Side-chain replacements in a minibinder for a bacterial polysaccharide export protein

The target was a bacterial polysaccharide export outer membrane protein: MTRRRMVGLWMLLTAVALWAACTPAGAQESAPAGDYLIAPGDTLEISVYGEPDLVRELVVRPDGKVSFPLVGDMEVAGKTTAQVKEMVERQVRPFIPSANATAIVTQLGSLQFYVIGRVNKPGMFNVSKPLSVLEALALAGGTTPFAKEDRILIIRGTGKNTTKIRFNLKDIKEGKHLGQNIVLERQDVVVVP

The starting minibinder was: MSSKEIIEKLKYYQKELEKLKNFDDVAEIIKFLEKIVKEMKEENNPDFDWFIKLIEAVIKKLEKNPNSREVLKIFFRNFHRETKKFERKYEAQQ

A model of the two together, with the target as the first chain:
């Protein structure tokens, strides 16, 4: 009994440490929900304080890059504006000792997603802002009769890198499990069986 | 070398560097900048180290992208700013 209690206490302590490392769902919110990631087609304004020649409004190219004076091509897709600010400051520092940059998204590019299956308006949708699954279904005119609303899937990625995210519209209609009303990413496919 | 002499030398180099406005050929600009770097290195003074590194970075940028006039504008502005910083530091020590 005493040896099993010490093992249980050790397992509890290691489980707490592993819990903090493995299930920091609260601690693994290292990327807060709502941080916008720059995408191709977005328009950025990038400036360096005190440098009138280092002010640009740039459209993110299909390859995910912009060209900025002194720096050249920068990969900005998949980064936050804070990360772009730091990239610019680091790159211009040889010329500007105390560089202070600003990066903002002035216009969102188009965001494409697909709704297929038993909806009134199946097809490709092109929007200028992120939409939730509910908003996407509303844009598609809602589900048709005989739709399996408890078996909706969001398919993300392609081939072997495909993620399937379940969405139960019946739960949502009952005010349950509202956290499943996630924001769609580019190229997501909402399937209403 | 005294702080006053350093300031006078930096102002001399700044005036010499303004001659770049008369150059159209990037190869001539690079050669002139290399001449200035050589002269500044011969001063053998750590207070010029940042200015030397700045000019060397400009040379490297122009070698990679010869049509980047923006690098010269930024260069002149920041050379002047750092000279003024040095000048104010000297005045504050008086």
């Amino acid at each position: 009994m005493t040896r099993r209690r010490m093992v249980g206490l050790w397992m509890l302590l290691t489980a707490v440490a592993l819990w903090a490392a493995c299930t920091p769902a609260g601690a693994q919110e290292s990327a807060p929900a709502g941080d916008y990631l720059i995408a191709p087609g977005d328009t950025l304004e990038i400036s360096v304080y005190g440098e009138p020649d280092l002010v640009r409004e740039l459209v993110v190219r299909p390859d995910g890059k912009v060209s900025f004076p002194l720096v050249g091509d920068m990969e900005v897709a998949g980064k936050t504006t804070a990360q772009v600010k730091e990239m610019v400051e680091r790159q211009v520092r040889p010329f500007i000792p105390s560089a202070n940059a600003t990066a903002i998204v002035t216009q969102l590019g188009s965001l494409q997603f697909y709704v297929i299956g038993r909806v009134n308006k199946p097809g490709m949708f092109n929007v200028s802002k992120p939409l939730s699954v509910l908003e996407a279904l509303a844009l598609a005119g809602g589900t048709t009769p005989f739709a399996k609303e408890d078996r909706i899937l969001i398919i993300r990625g392609t081939g072997k890198n495909t993620t399937k995210i379940r969405f139960n519209l019946k739960d949502i209609k009952e005010g349950k499990h509202l956290g499943q009303n996630i924001v769609l990413e580019r190229q997501d496919v909402v399937v209403v069986p | 070398m005294s702080s006053k002499e350093i300031i006078e030398k930096l102002k001399y180099y700044q005036k010499e560097l303004e001659k770049l406005k008369n150059f159209d050929d990037v190869a001539e600009i690079i050669k002139f900048l290399e001449k200035i770097v050589k002269e500044m290195k011969e001063e053998n003074n750590p207070d010029f180290d940042w200015f030397i590194k700045l000019i060397e970075a400009v040379i490297k940028k122009l070698e990679k992208n010869p049509n980047s006039r923006e690098v010269l504008k930024i260069f002149f502005r920041n050379f002047h700013r750092e000279t003024k910083k040095f000048e104010r530091k000297y005045e504050a020590q008086q």

All the structures and binding effects described here were computed, and none was measured.

Round 1. We began with two replacements in the binder, Ala57Pro and Glu70Gln. Ala57, in helix 3, rested against the target's Phe95, while Glu70, in helix 4, formed a salt bridge with the target's Arg56 and touched Pro69. The calculations suggested much poorer binding, and no reliable bound arrangement emerged. Proline may have distorted the helix, although its effect could not be separated from the loss of charge. The starting sequence remained our working design.

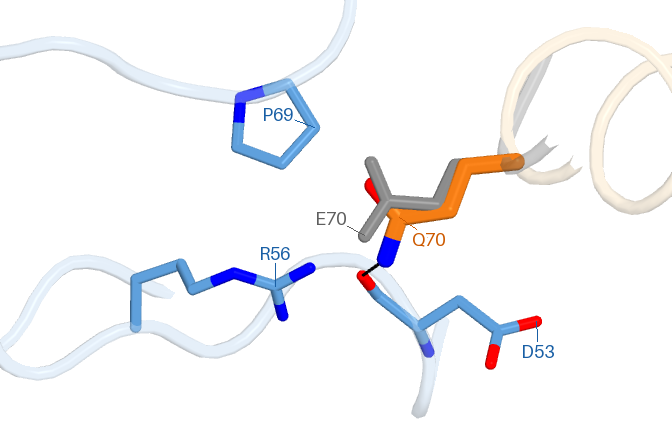
Glu70Gln near the target's Asp53, Arg56 and Pro69, with the old side chain gray, the new one orange and target residues blue. In every panel, a dashed line is a polar contact in that particular model; the discussion ignores those that don't recur across predictions.

Round 2. Next came Ile74Tyr and Lys85Val. Ile74 nestled against the target's Leu54, Leu70 and Ile96, whereas Lys85 had no lasting contact. In this binder, the pair was predicted to reduce binding sharply. The variant could not be placed with confidence. A large ring with a polar tip may have suited that greasy patch badly, though Val85 could have contributed.

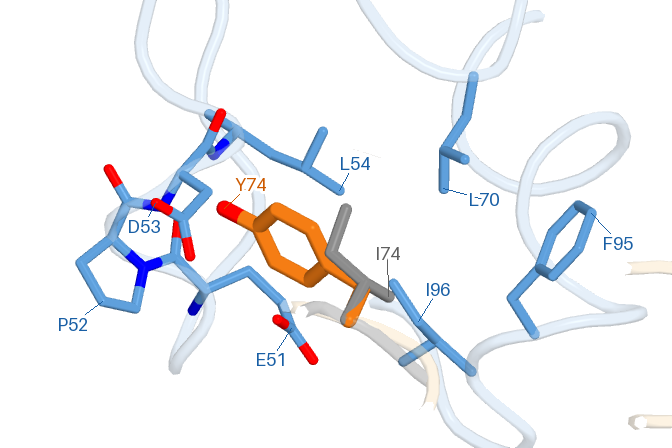
Ile74Tyr, overlaid on the earlier design's pose, near the target's Leu54, Leu70 and Ile96.

Round 3. Lys85Glu reversed the charge at that same non-contacting position in helix 4. The modelled complex was likely looser than with the working design. Glutamate made no lasting contact either, so direct interactions did not explain the result. Longer-range repulsion from the target's acidic Glu51 and Asp53 was one possibility.

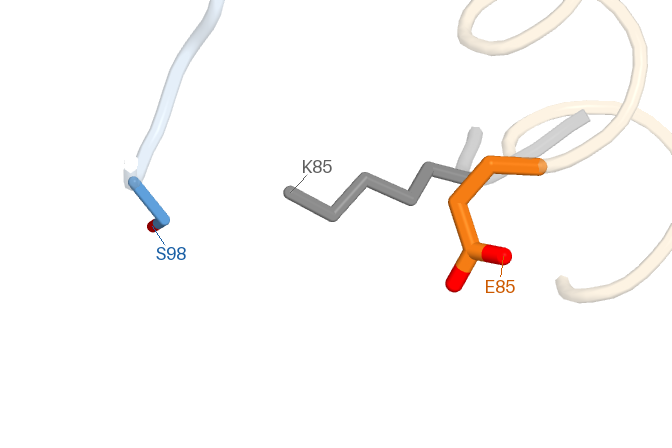
Lys85Glu, shown with the target's Ser98.

Round 4. Arg81Glu changed a helix 4 residue that hydrogen-bonded to the backbone of the target's Gly50 and formed a salt bridge with Glu51. Predicted affinity was severely compromised, and the model found no convincing way to dock the variant. Glutamate presumably failed on both counts, being unable to donate the hydrogen bond and putting one negative charge beside another.

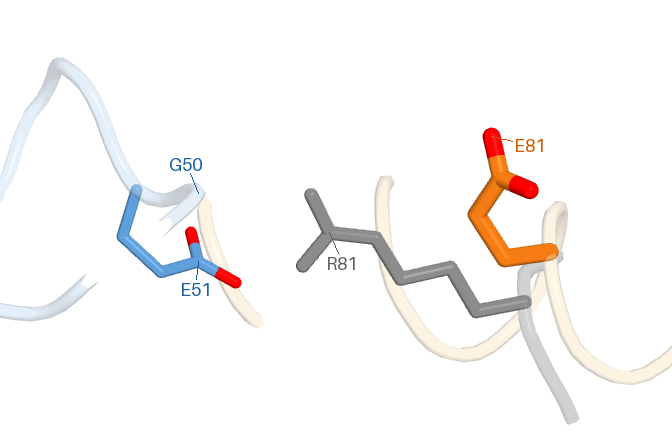
Arg81Glu beside the target's Gly50 and Glu51.

Round 5. Back in helix 3, we had Lys61Leu. The lysine lay along the target's Leu70 and Phe95 and hydrogen-bonded to the Leu70 backbone. The prediction pointed to far poorer binding, with no trustworthy placement. Lysine offers a long hydrocarbon stem and a polar tip, and leucine probably lacked both the reach and the donor that this spot called for.

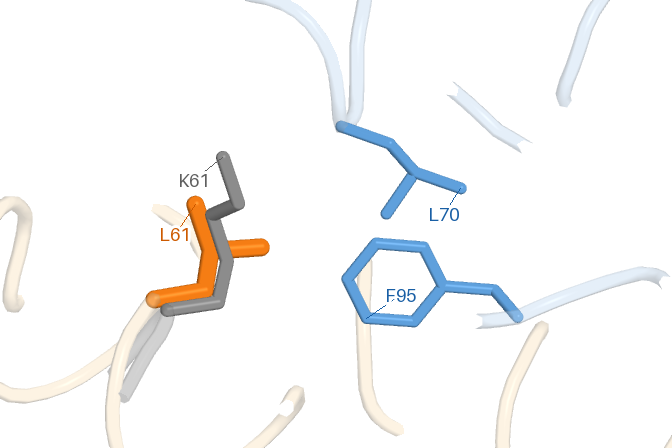
Lys61Leu beside the target's Leu70 and Phe95.

Round 6. Glu70Ile was combined with Val71Tyr. Glu70 paired with the target's Arg56 and touched Pro69, and Val71 leaned on the target's Leu70 and Phe95. Together, the replacements left predicted binding essentially unaltered, and neither was kept. Ile70 touched the target's Asp53 and Pro69, Tyr71 retained only Leu70, and the binder's Lys61 stopped packing against Leu70. Gains and losses may have cancelled, or the salt bridge may have been worth little.

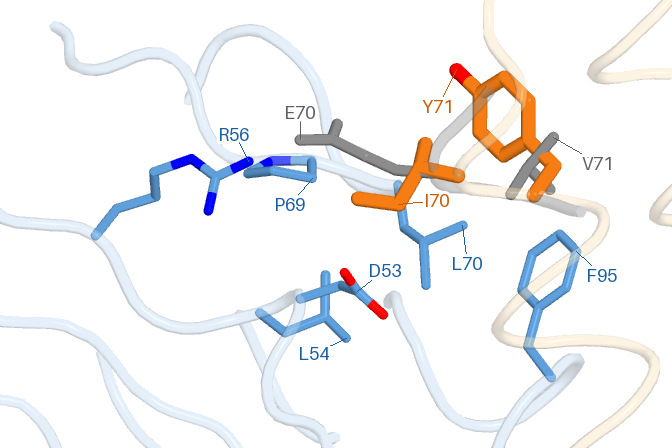
Glu70Ile and Val71Tyr near the target's Asp53, Arg56, Pro69, Leu70 and Phe95.

Round 7. Glu70Met changed only the binder's glutamate, the partner of the target's Arg56 and Pro69. The computed complex was likely tighter than before, and this variant became the working design. Methionine lay against the target's Asp53 and Pro69, while the binder's Val71 eased away from Leu70 and Phe95. A flexible, neutral chain beside the acidic Asp53 apparently outweighed the lost salt bridge.

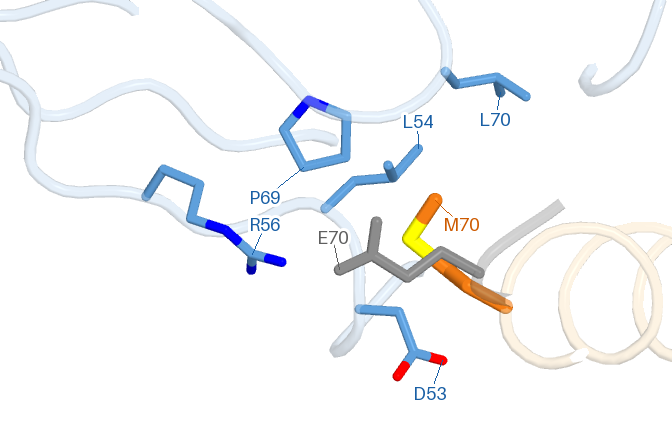
Glu70Met among the target's Asp53, Arg56, Pro69 and Leu70.

Round 8. With Met70 in place, we turned to Ile74Asn. The isoleucine now contacted the target's Leu54 and Ile96. Expected affinity was heavily compromised, and no dependable complex could be modelled. Asparagine would probably have left a polar amide among hydrocarbon side chains, with little to satisfy its hydrogen bonds.

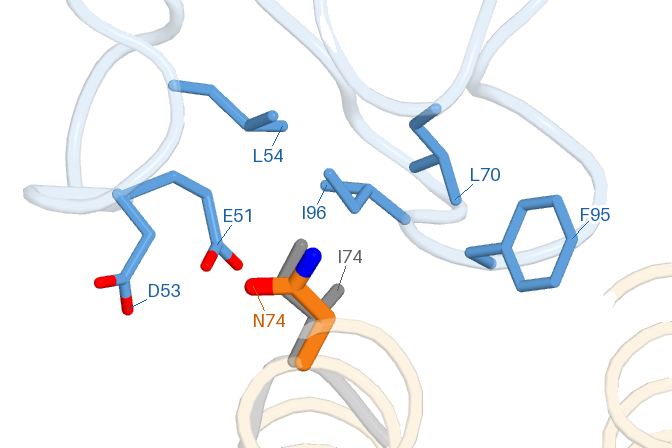
Ile74Asn, overlaid on the earlier design's pose, near the target's Leu54, Leu70 and Ile96.

Round 9. Arg77Leu came with Glu82Arg, both in helix 4. Arg77 formed salt bridges with the target's Glu51 and Asp53, and Glu82 rested on the target's Pro97. The modelling suggested much poorer binding and left the variant's position uncertain. Losing a positive charge that served both acids was a plausible cause, but Arg82 may have shared the responsibility.

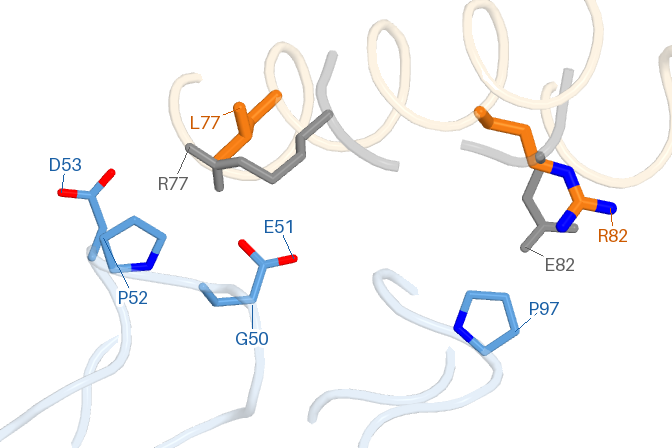
Arg77Leu and Glu82Arg near the target's Glu51, Asp53 and Pro97.

Round 10. Ile74Phe and Arg77His addressed the binder's contact with the target's Leu54 and Ile96 and its bridges to Glu51 and Asp53. In this binder, the pair was expected to reduce binding greatly. No credible bound arrangement appeared. Phenylalanine may have been too bulky, and histidine, shorter and mostly uncharged, would be a poor partner for two acids. Either could have been enough.

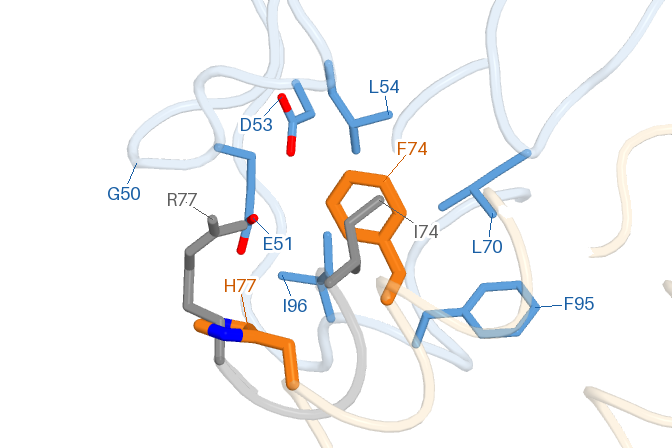
Ile74Phe and Arg77His near the target's Glu51, Asp53, Leu54 and Ile96.

Round 11. Val71Ala shortened a helix 4 residue that by now only grazed the target's Leu70. The predicted complex was likely looser than with the working design. Alanine grazed Leu70 too, but the binder's Lys61 lost its contact with the target's Phe95. Some bulk at position 71 may therefore have helped to hold neighbouring side chains in place.

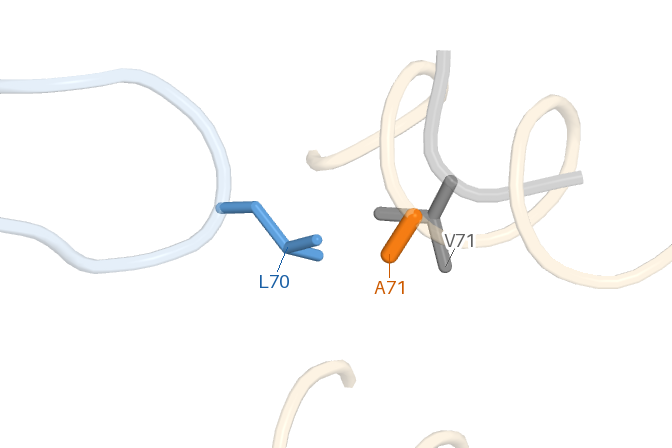
Val71Ala beside the target's Leu70.

Round 12. Trp50Ile and Leu54Tyr both fell in helix 3, where Trp50 covered the target's Pro97 and the binder's Leu54 met the target's Phe95. Computed affinity was badly compromised. Ile50 made no lasting contact, Tyr54 lay against the target's Pro94 and Pro97 instead, and the binder's Ala57 picked up Pro94. The binder's Val58 and Asn78 both lost Phe95. The pair seemed to have traded a snug fit around that ring for less useful contacts.

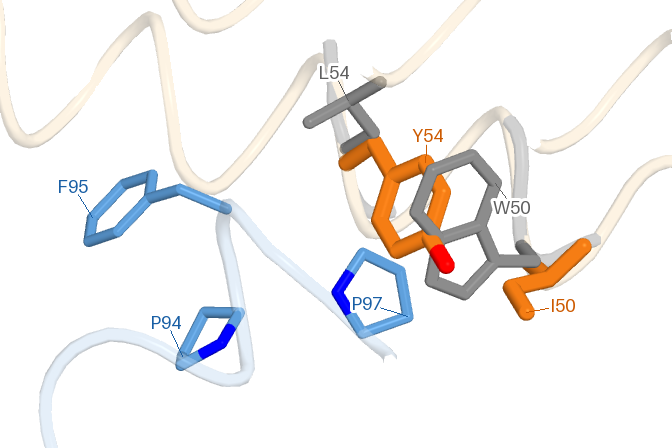
Trp50Ile and Leu54Tyr near the target's Pro94, Phe95 and Pro97.

Round 13. Arg81Lys kept the positive charge on the residue that engaged the target's Gly50 backbone and Glu51. The calculations suggested poorer binding. Lysine only brushed those two residues, forming neither the hydrogen bond nor the salt bridge. Charge alone appeared insufficient, probably because arginine's longer reach and broad guanidinium group let it serve both partners at once.

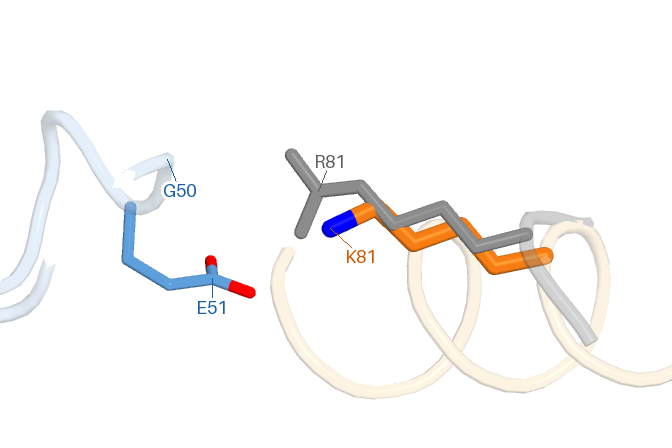
Arg81Lys beside the target's Gly50 and Glu51.

Round 14. Leu54Gln and Glu82Lys changed binder residues that touched the target's Phe95 and Pro97, respectively. Together they were predicted to reduce binding steeply, and the variant had no well-defined place on the target. A polar amide may have been a poor substitute for leucine against an aromatic ring, though the charge reversal at 82 could also have mattered.

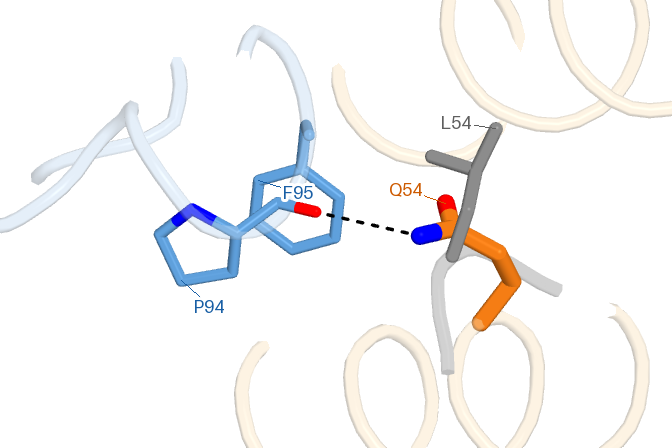
Leu54Gln near the target's Pro94 and Phe95.

Round 15. Leu54Pro replaced that same binder leucine, and its contact with the target's Phe95, on its own. The modelled complex was likely looser than with the working design. Pro54 touched the target's Pro97 instead. The binder's Val58 and Asn78 lost Phe95, and Asn78 also lost its hydrogen bond to the target's Glu51. The binder's Ala57 gained Pro94 and its Val71 regained Leu70 and Phe95, evidently without making up the difference. Leucine probably helped to seat Phe95, and proline may also have strained the helix.

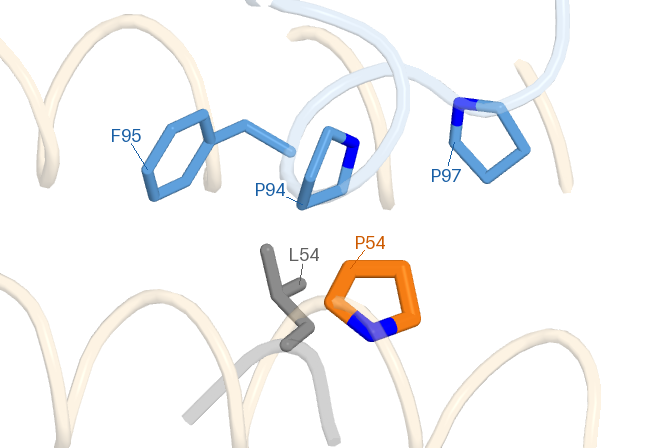
Leu54Pro near the target's Pro94, Phe95 and Pro97.

Round 16. Lys73Arg was paired with Phe75Met in helix 4. Lys73, originally bridged to the target's Asp53, made only glancing contact with it in the working design, and Phe75 had no lasting target contact. Predicted affinity improved, and both replacements joined Met70 in the working design. Arg73 formed a salt bridge with Asp53, while Met75 stayed out of the interface. The restored bridge was a reasonable explanation, but an indirect contribution from Met75 could not be excluded.

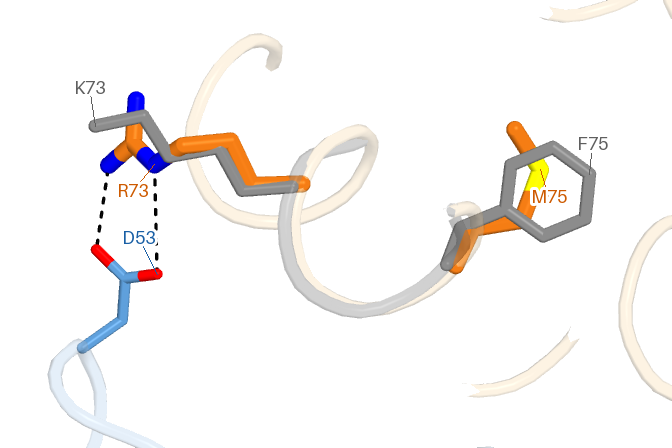
Lys73Arg and Phe75Met, shown with the target's Asp53.

Round 17. Arg73Tyr exchanged the binder's new partner for the target's Asp53 for an aromatic residue. The prediction indicated poorer binding, so arginine stayed. Tyrosine scarcely reached Asp53, although the binder's Val71 recovered contact with the target's Leu70 and Phe95. This supported the view that the charge pair was useful, without settling what Met75 had done.

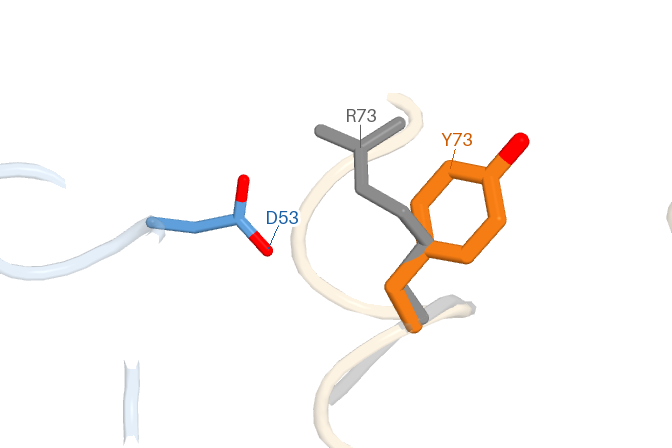
Arg73Tyr beside the target's Asp53.

The best design was the one from round 16, carrying Glu70Met, Lys73Arg and Phe75Met. It was predicted to bind far better than the starting minibinder, with a confidently modelled interface.

Its sequence was: MSSKEIIEKLKYYQKELEKLKNFDDVAEIIKFLEKIVKEMKEENNPDFDWFIKLIEAVIKKLEKNPNSRMVLRIMFRNFHRETKKFERKYEAQQ

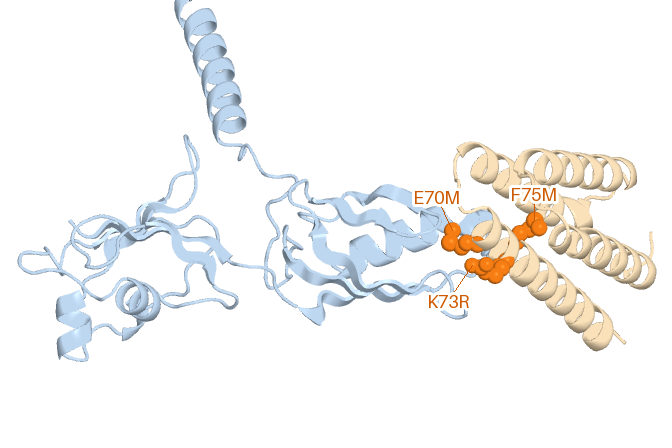
The whole final complex, with the target pale blue, the binder pale orange and side chains that differ from the start as orange spheres.

So what did this target want? Along its acidic loop, the predictions favored three binder arginines: Arg73 for Asp53, Arg77 for Glu51 and Asp53, and Arg81 for Glu51 and the Gly50 backbone. The binder's Asn78 added a hydrogen bond to Glu51. At position 70, neutral, flexible methionine was preferred to glutamate.

On the hydrophobic side, the predictions favored keeping the binder's Leu54, Ala57, Val58 and Lys61 around the target's Phe95, with Lys61 also bonding to the target's Leu70 backbone. They favored a medium-sized aliphatic residue, Ile74, against the target's Leu54 and Ile96. The binder's Trp50 and Glu82 covered Pro97, though neither was changed alone.

The predictions argued against glutamate at binder positions 81 and 85, even lysine at 81, and tyrosine at 73. They also disfavored leucine at 61, alanine at 71, asparagine at 74 and proline at 54. Proline at 57, aromatic rings at 74 and the loss of Arg77 looked unwise as well, although that evidence came only from paired replacements.